# Minibinder mutations against an Azospirillum 4Fe-4S protein

The target was a 4Fe-4S single cluster protein from Azospirillum, or possibly one domain of it.

Target sequence: MYALSNSVVPSPFDNEKEAILAWEQGKEVVTNRPVLLSIESTSVCNLRCVMCPHAIGAVHRPKHMDQEIAGKLENFLKSAKNVQLHGIGEPLLSPAFWQFLSAIRDNHQAHIEVNSNAVLLTDSAIEKILDSNLSTINISLDACSREMYKKIRGESFEKVAKNIQRLCDKRNERKNSKLKVWLNMTIMKENYKEIVHFVHFAKAVGADHTHFNDLNDFDAEALASWMVTRGDFTFRYAEQMIGDIIEDVTKSLQEAKSHAEILKIGFSISGNKKLHLE

Starting binder sequence: MKRIRIEGPGASAELDEDTVTITANMPREELGEVLEEVYRVTRDIQIEAGAGFFIGEVRLEEDRIEVEFVFEDPEAAERFADALREVLKRRR

Structure prediction before any mutation:
């Protein structure tokens, strides 16, 4: 449990040092503040992606974080070493997300990241992000073709691609920006043949890194009933899981890693333990 | 149906309607440099024309890569091919 000083907010380094000391001394009550913060500023989203609980109505009463609660969290953000500003919703919709970015602009010692679908990256949003101390934006994209993106995320691929490119171009114009732009693909049977293409697309729009993960493992009852229909496409979660094609997916990932090395773009994978490269 | 072929040292581009196929035959470390220049041109065309693109077929062999760029608009593909003329010739 954390004890708080009403008058002084420690630096992230001092806070971490105090936390380490408390751990080394075996203290039952600590005086340091949280070192890592993961904050969901909203459960509201502008998309209904086929693999997301939003698409099947499983997000109960989506709402934005109350601004009074956000205000109480601001001082914890100033002393954290690691800050993650995402959850089930889209942070760019959240007033609290922008409030947090403003509150931590002076925290130069923390790693600060967000996951976003990037559909709402207006010129104003891009400028606010680039004026902030945000370290990484992880863009959930899942496809690099018009039809595949529409099937999975239900929006204009050209719109989101242009948003990503503008973000990268404006970042590069600033010369001193530390912002890293990651593009993420959640691999499923529908999209796995785009894995190599995704690396090339990410390089083409100016992103720094591609990351790949597989579908989340929910309980069998949830998987059996998870179905989303979009036009002529019907997504069935259980049928899209890649376990029975893991050899084909692994080959595509190995090829993509080779391409990423040639292109000098970051490459990583996570998720299911079967999904790994040697 | 409009077809254009551009040749440069170790690399070429072929336009076929809305698709531009880049082929590069050169040492692996040089492949990355060529593609970086090509992708810079792609971004410029997307901004200038307001036209999107996606990556079609990609084939990588030991010292050779082939990449298809599929444009939403044939005029954008033609502009891309024309812009590549200078890039490919400069590589000597």

All structures and effects described here were computed, with modelled interfaces compared against one another, and none was measured.

## F54→E

The mutation F54→E, in strand 4 of the binder, was predicted to boost binding greatly over the starting design. The phenylalanine had only grazed target C144, S145 and F157. Glutamate lay against target S145 and R146, forming a salt bridge with the arginine and a hydrogen bond to its backbone. An acid probably suited this loop edge because it could use both the positive charge and the exposed backbone. Binder I47 also gained contact with target Q165. This became the best design so far.

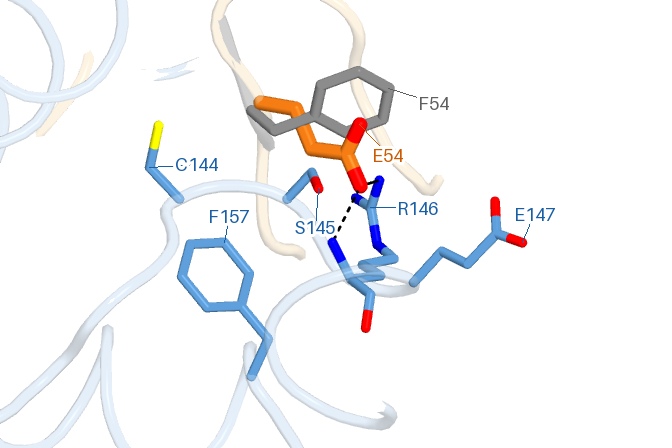
F54→E beside target C144, S145, R146, E147 and F157, with the old side chain in gray, the new one in orange and target residues in blue. In every panel, a dashed line is a polar contact in that particular model; some don't hold up in repeat predictions, and the text doesn't count them.

## R28→V

With R28→V in helix 1, the design came out far behind the best design so far in the prediction. Both side chains rested against target I262, while binder I47 lost its contact with target Q165. These small differences did not explain so large a drop, and R28 was kept.

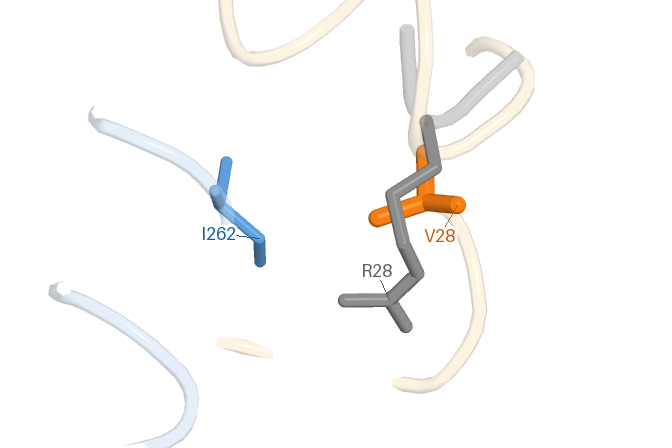
R28→V next to target I262.

## E36→Q and Y39→M

Together, the helix 1 mutations E36→Q and Y39→M were predicted to destabilize the complex severely. The neutral glutamine gave up the salt bridge from E36 to target K203 and only brushed its neighbors. Methionine still touched target H200 and A204, but lacked the tyrosine's hydrogen bond to H200 and its contacts with K203 and L263. Binder E54 also fitted less closely against target R146. Either mutation could have caused the decline, and neither was kept.

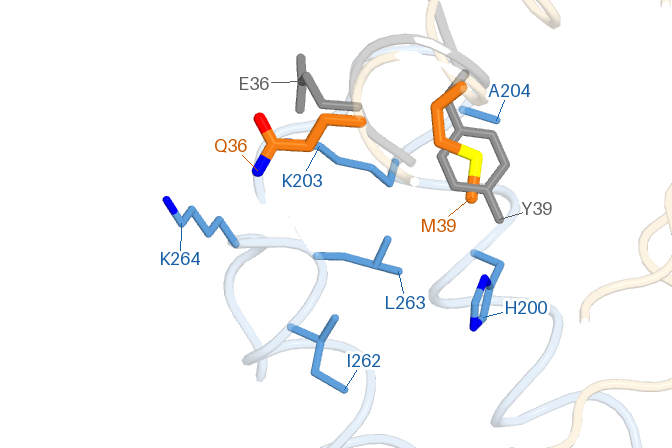
E36→Q and Y39→M with target H200, K203, A204, I262, L263 and K264.

## A49→M and G50→N

A design combining A49→M, at the end of helix 1, with G50→N in the following loop came out ahead in the prediction. Position 49 had no steady target contact with either residue. G50 had scarcely reached target K162, whereas asparagine hydrogen-bonded to it through both backbone and side chain, as suits an amide beside a lysine. Binder I47 lost contact with target Q165. The new bonds offered a plausible explanation, although the mutations were not tested separately. Both were carried forward.

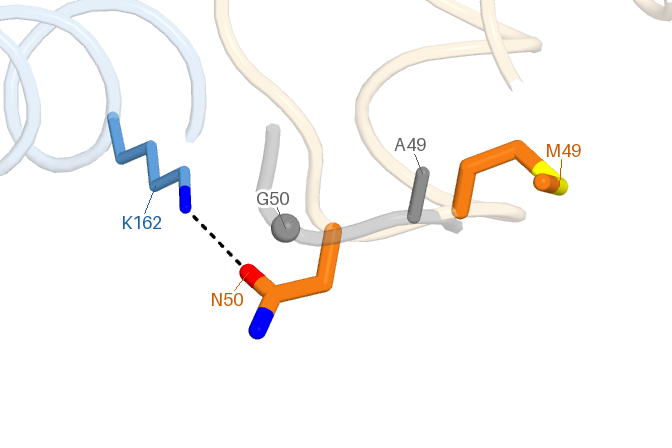
A49→M and G50→N, shown with target K162.

## Q46→N

Shortening a helix 1 side chain with Q46→N left predicted binding essentially unchanged. Asparagine preserved the hydrogen bond to target Q165 but lost the glutamine's close packing against it, suggesting that either amide could serve as a polar partner. The best design so far retained Q46.

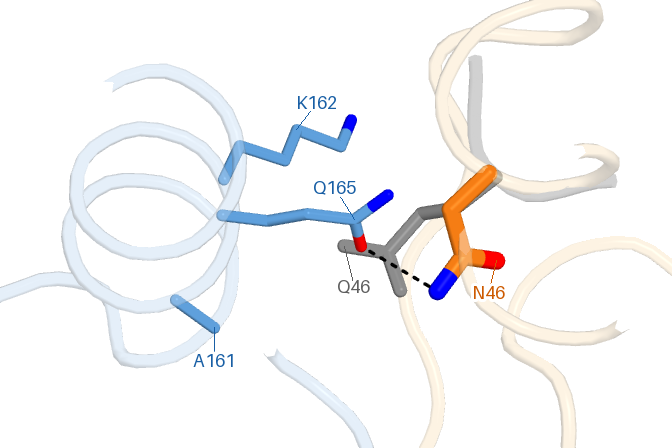
Q46→N near target A161, K162 and Q165.

## E54→D

E54→D in strand 4 was predicted to diminish binding. Aspartate maintained the salt bridge and packing with target R146, but lost the hydrogen bond to its backbone and the contact with S145. A new salt bridge from binder E72 to target K162 did not compensate. Charge alone therefore seemed insufficient, with the extra reach of glutamate also mattering. E54 stayed.

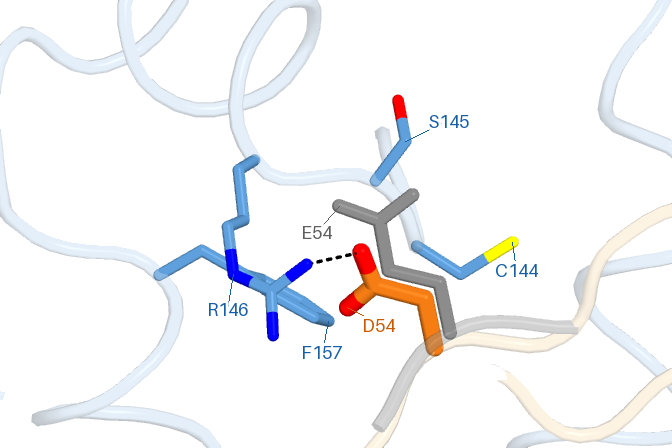
E54→D among target C144, S145, R146 and F157.

## I55→V

The design carrying I55→V, also in strand 4, fell behind in the prediction. Valine touched target H197, H200 and F201, just as isoleucine had, and binder F53 gained contact with F201. The smaller side chain may have filled the space among these rings less completely, though the contacts themselves showed no loss. Isoleucine was retained.

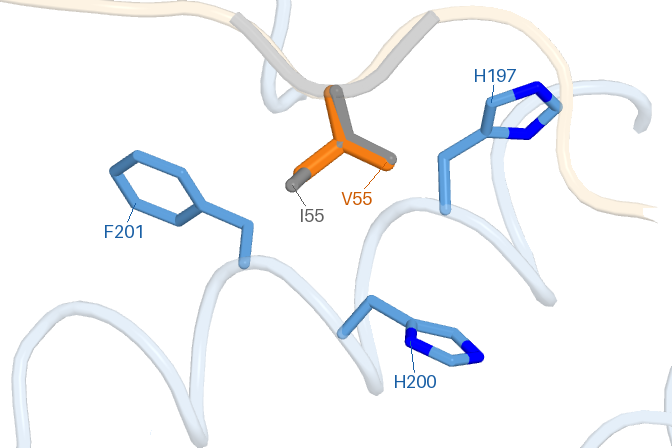
I55→V against target H197, H200 and F201.

## L31→H and N50→A

Pairing L31→H in helix 1 with the loop mutation N50→A was predicted to destabilize the complex. Histidine, like leucine, only skimmed target I262. Alanine kept the backbone hydrogen bond to target K162 but could not form the side-chain one. Elsewhere, binder I55 and V58 lost contact with target H197 and V196, respectively, while binder I47, F53 and L60 gained contact with target D169, F201 and H200. The decline could not be assigned to one mutation, and both were dropped.

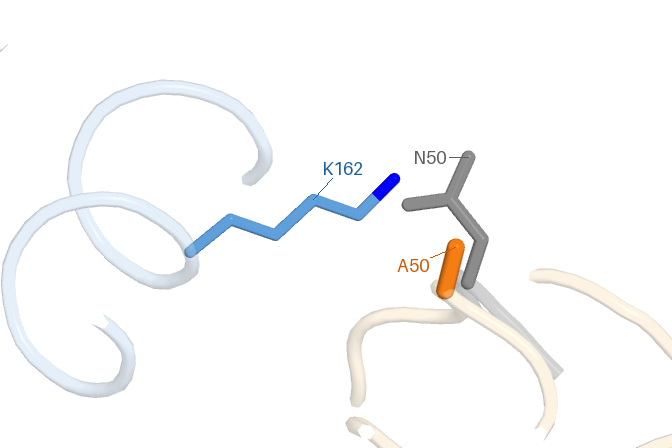
N50→A beside target K162.

## I65→Y

In strand 5, I65→Y was predicted to diminish binding. Isoleucine had been at the fringe of target H200 and H259, and the larger tyrosine settled against H200. Binder L31 and F53 also gained contact with target I262 and F201, respectively. The added contacts did not account for the outcome; one possibility was that the bulky ring fitted poorly within the binder. I65 was kept.

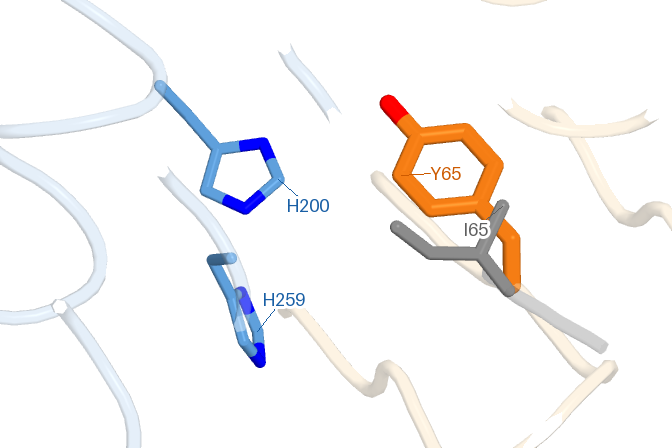
I65→Y with target H200 and H259.

## F53→Y

The strand 4 design F53→Y came out about level with the best design so far in the prediction. Phenylalanine had rested on target A204, whereas tyrosine made only glancing contact with A204, R146 and F157. The added hydroxyl found no steady partner and appeared to offer nothing, so F53 remained.

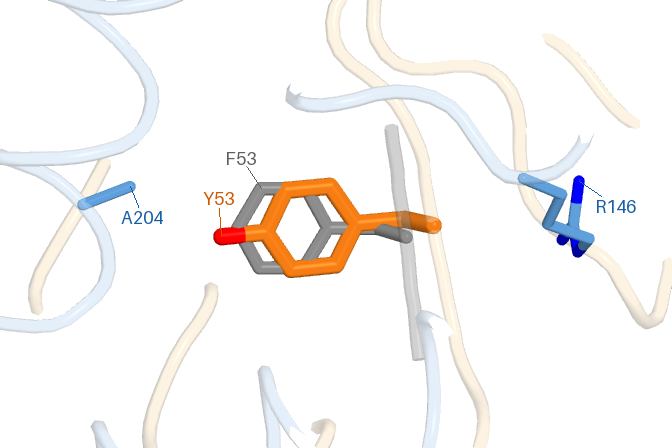
F53→Y near target R146 and A204.

## Y39→L

On its own, Y39→L in helix 1 was predicted to diminish binding sharply. Leucine still lay against target K203 and A204, but lost the hydrogen bond to H200 and the contact with L263. The salt bridge from binder E36 to target K203 and the side-chain bond from binder N50 to target K162 also disappeared, although binder E72 paired with K162. The site apparently needed the reach and hydroxyl of tyrosine, which was retained.

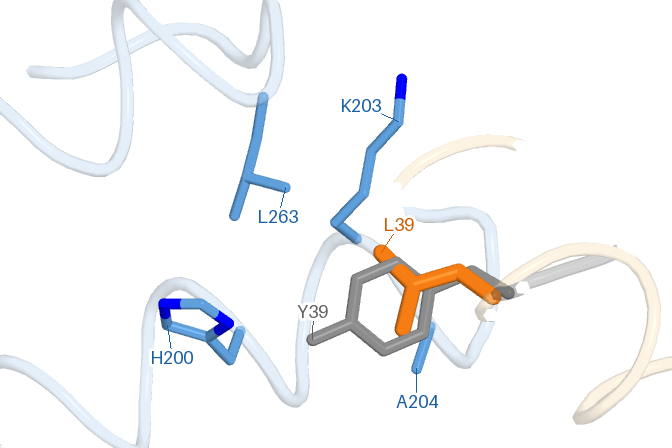
Y39→L with target H200, K203, A204 and L263.

## E36→Y and Q46→L

The helix 1 pair E36→Y and Q46→L put the design far behind in the prediction. Tyrosine touched target K203 without the former salt bridge, and leucine touched target Q165 without the former hydrogen bond. Binder R43 lost its bond to the backbone of target K203 but gained a salt bridge with D169, and binder F53 reached target F201. Trading polar interactions for simple packing probably hurt, though the share of each mutation was unknown. Neither was adopted.

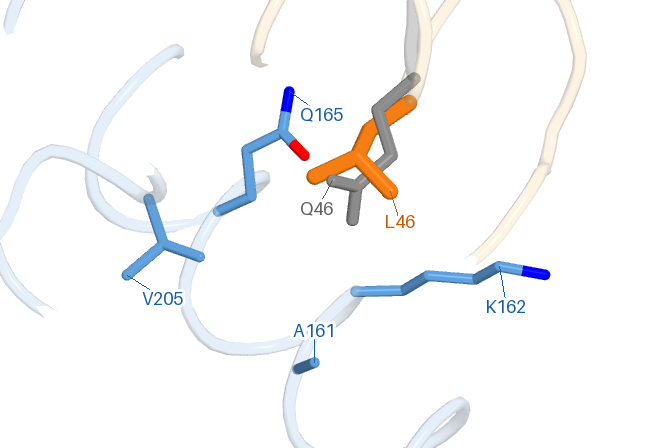
Q46→L among target A161, K162, Q165 and V205.

## Q46→N and G52→A

Q46→N in helix 1, this time with G52→A in the loop before strand 4, was predicted to stabilize the complex. Asparagine kept both the hydrogen bond and the packing with target Q165. Glycine had hardly met target K162, but alanine nestled against both E158 and K162. Binder I47 gained contact with target Q165 and R166, binder R43 shifted from target Q165 toward G206, and binder N50 lost its side-chain bond to target K162.

Because Q46→N alone had been neutral on the same background, the gain probably came from G52→A or from the combination. The added methyl group may have filled a gap and stiffened the loop. Both mutations entered the best design so far.

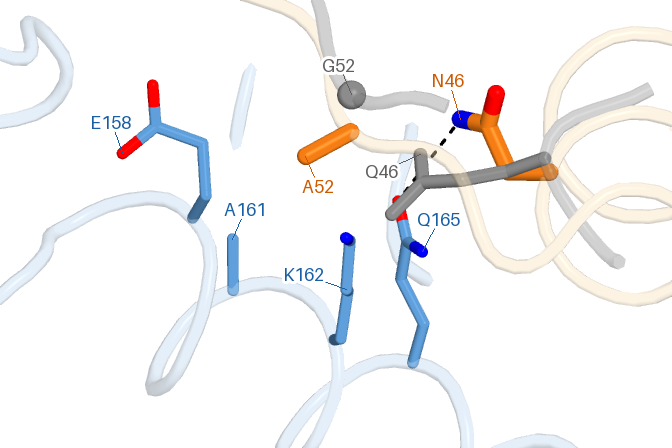
Q46→N and G52→A with target E158, A161, K162 and Q165.

## Y39→F and E54→K

A large loss of binding was predicted for Y39→F in helix 1 combined with E54→K in strand 4. Phenylalanine stayed against target K203 and A204 but, lacking a hydroxyl, made no hydrogen bond to H200; it also lost contact with L263. Lysine touched only target S145, giving up the interactions with R146, whose positive charge it would be expected to repel. Binder N46 lost its hold on target Q165, while binder R43 gained a bond to the backbone of target A204. Both mutations removed interactions that earlier designs had suggested were valuable, and neither was kept.

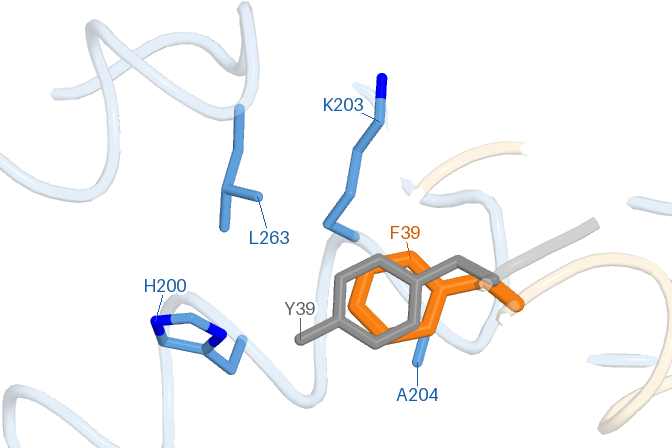
Y39→F beside target H200, K203, A204 and L263.

## A52→Y and E72→Y

The loop mutations A52→Y and E72→Y made little difference to the predicted stability of the complex. Y52 extended alanine's contacts to include target R146, F157 and A161, and binder N50 drew closer to target K162. Y72 rested on target R146, removing both the like-charge approach of E72 to target E158 and its salt bridge with K162. Meanwhile, binder E54 lost its salt bridge and packing with target R146. Gains and losses may have cancelled, and the pair was not adopted.

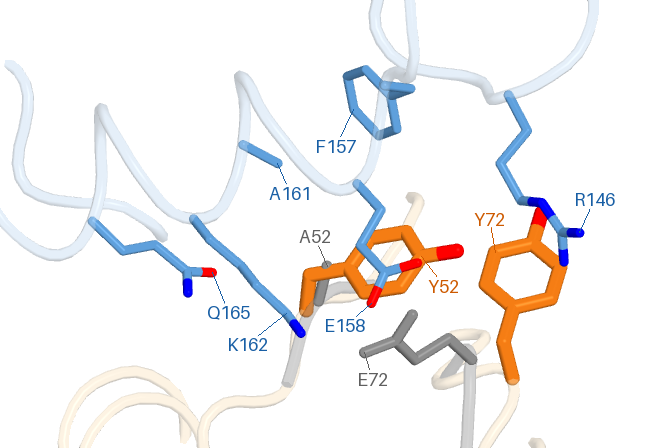
A52→Y and E72→Y with target R146, F157, E158, A161, K162 and Q165.

## Final design

The best design overall carried Q46→N, A49→M, G50→N, G52→A and F54→E. It came out far ahead of the start in the prediction, with a confidently modelled interface.

Final binder sequence: MKRIRIEGPGASAELDEDTVTITANMPREELGEVLEEVYRVTRDINIEMNAAFEIGEVRLEEDRIEVEFVFEDPEAAERFADALREVLKRRR

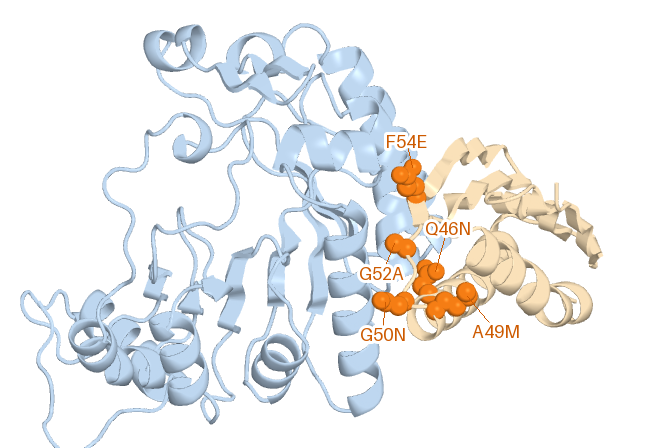
The final complex, with the target in pale blue, the binder in pale orange and side chains that differ from the start as orange spheres.

## What the predictions favored

Binder helix 1, strand 4 and the loop before that strand carried most of the modelled interface. The predictions favored glutamate at binder position 54, long enough to engage both the charge and backbone of target R146, and tyrosine at 39, bonding to target H200 and reaching L263. They preferred isoleucine to valine at 55, against target H197, H200 and F201, and arginine to valine at 28, beside target I262.

Evidence from paired mutations was less direct, but supported an acid at binder position 36 facing target K203, an amide at 46 facing target Q165, and asparagine at 50 and alanine at 52 in place of glycines near target K162. Binder L35, R43, I47, G56, V58 and L60 also contacted the target but were never varied.

The predictions argued against shortening or reversing the charge of binder E54, replacing Y39 with a side chain lacking its hydroxyl, and exchanging polar partners for packing alone. Extra aromatic bulk was unfavorable at binder position 65 and brought no net gain at 52 and 72 together, so more contact alone was not enough to improve predicted binding.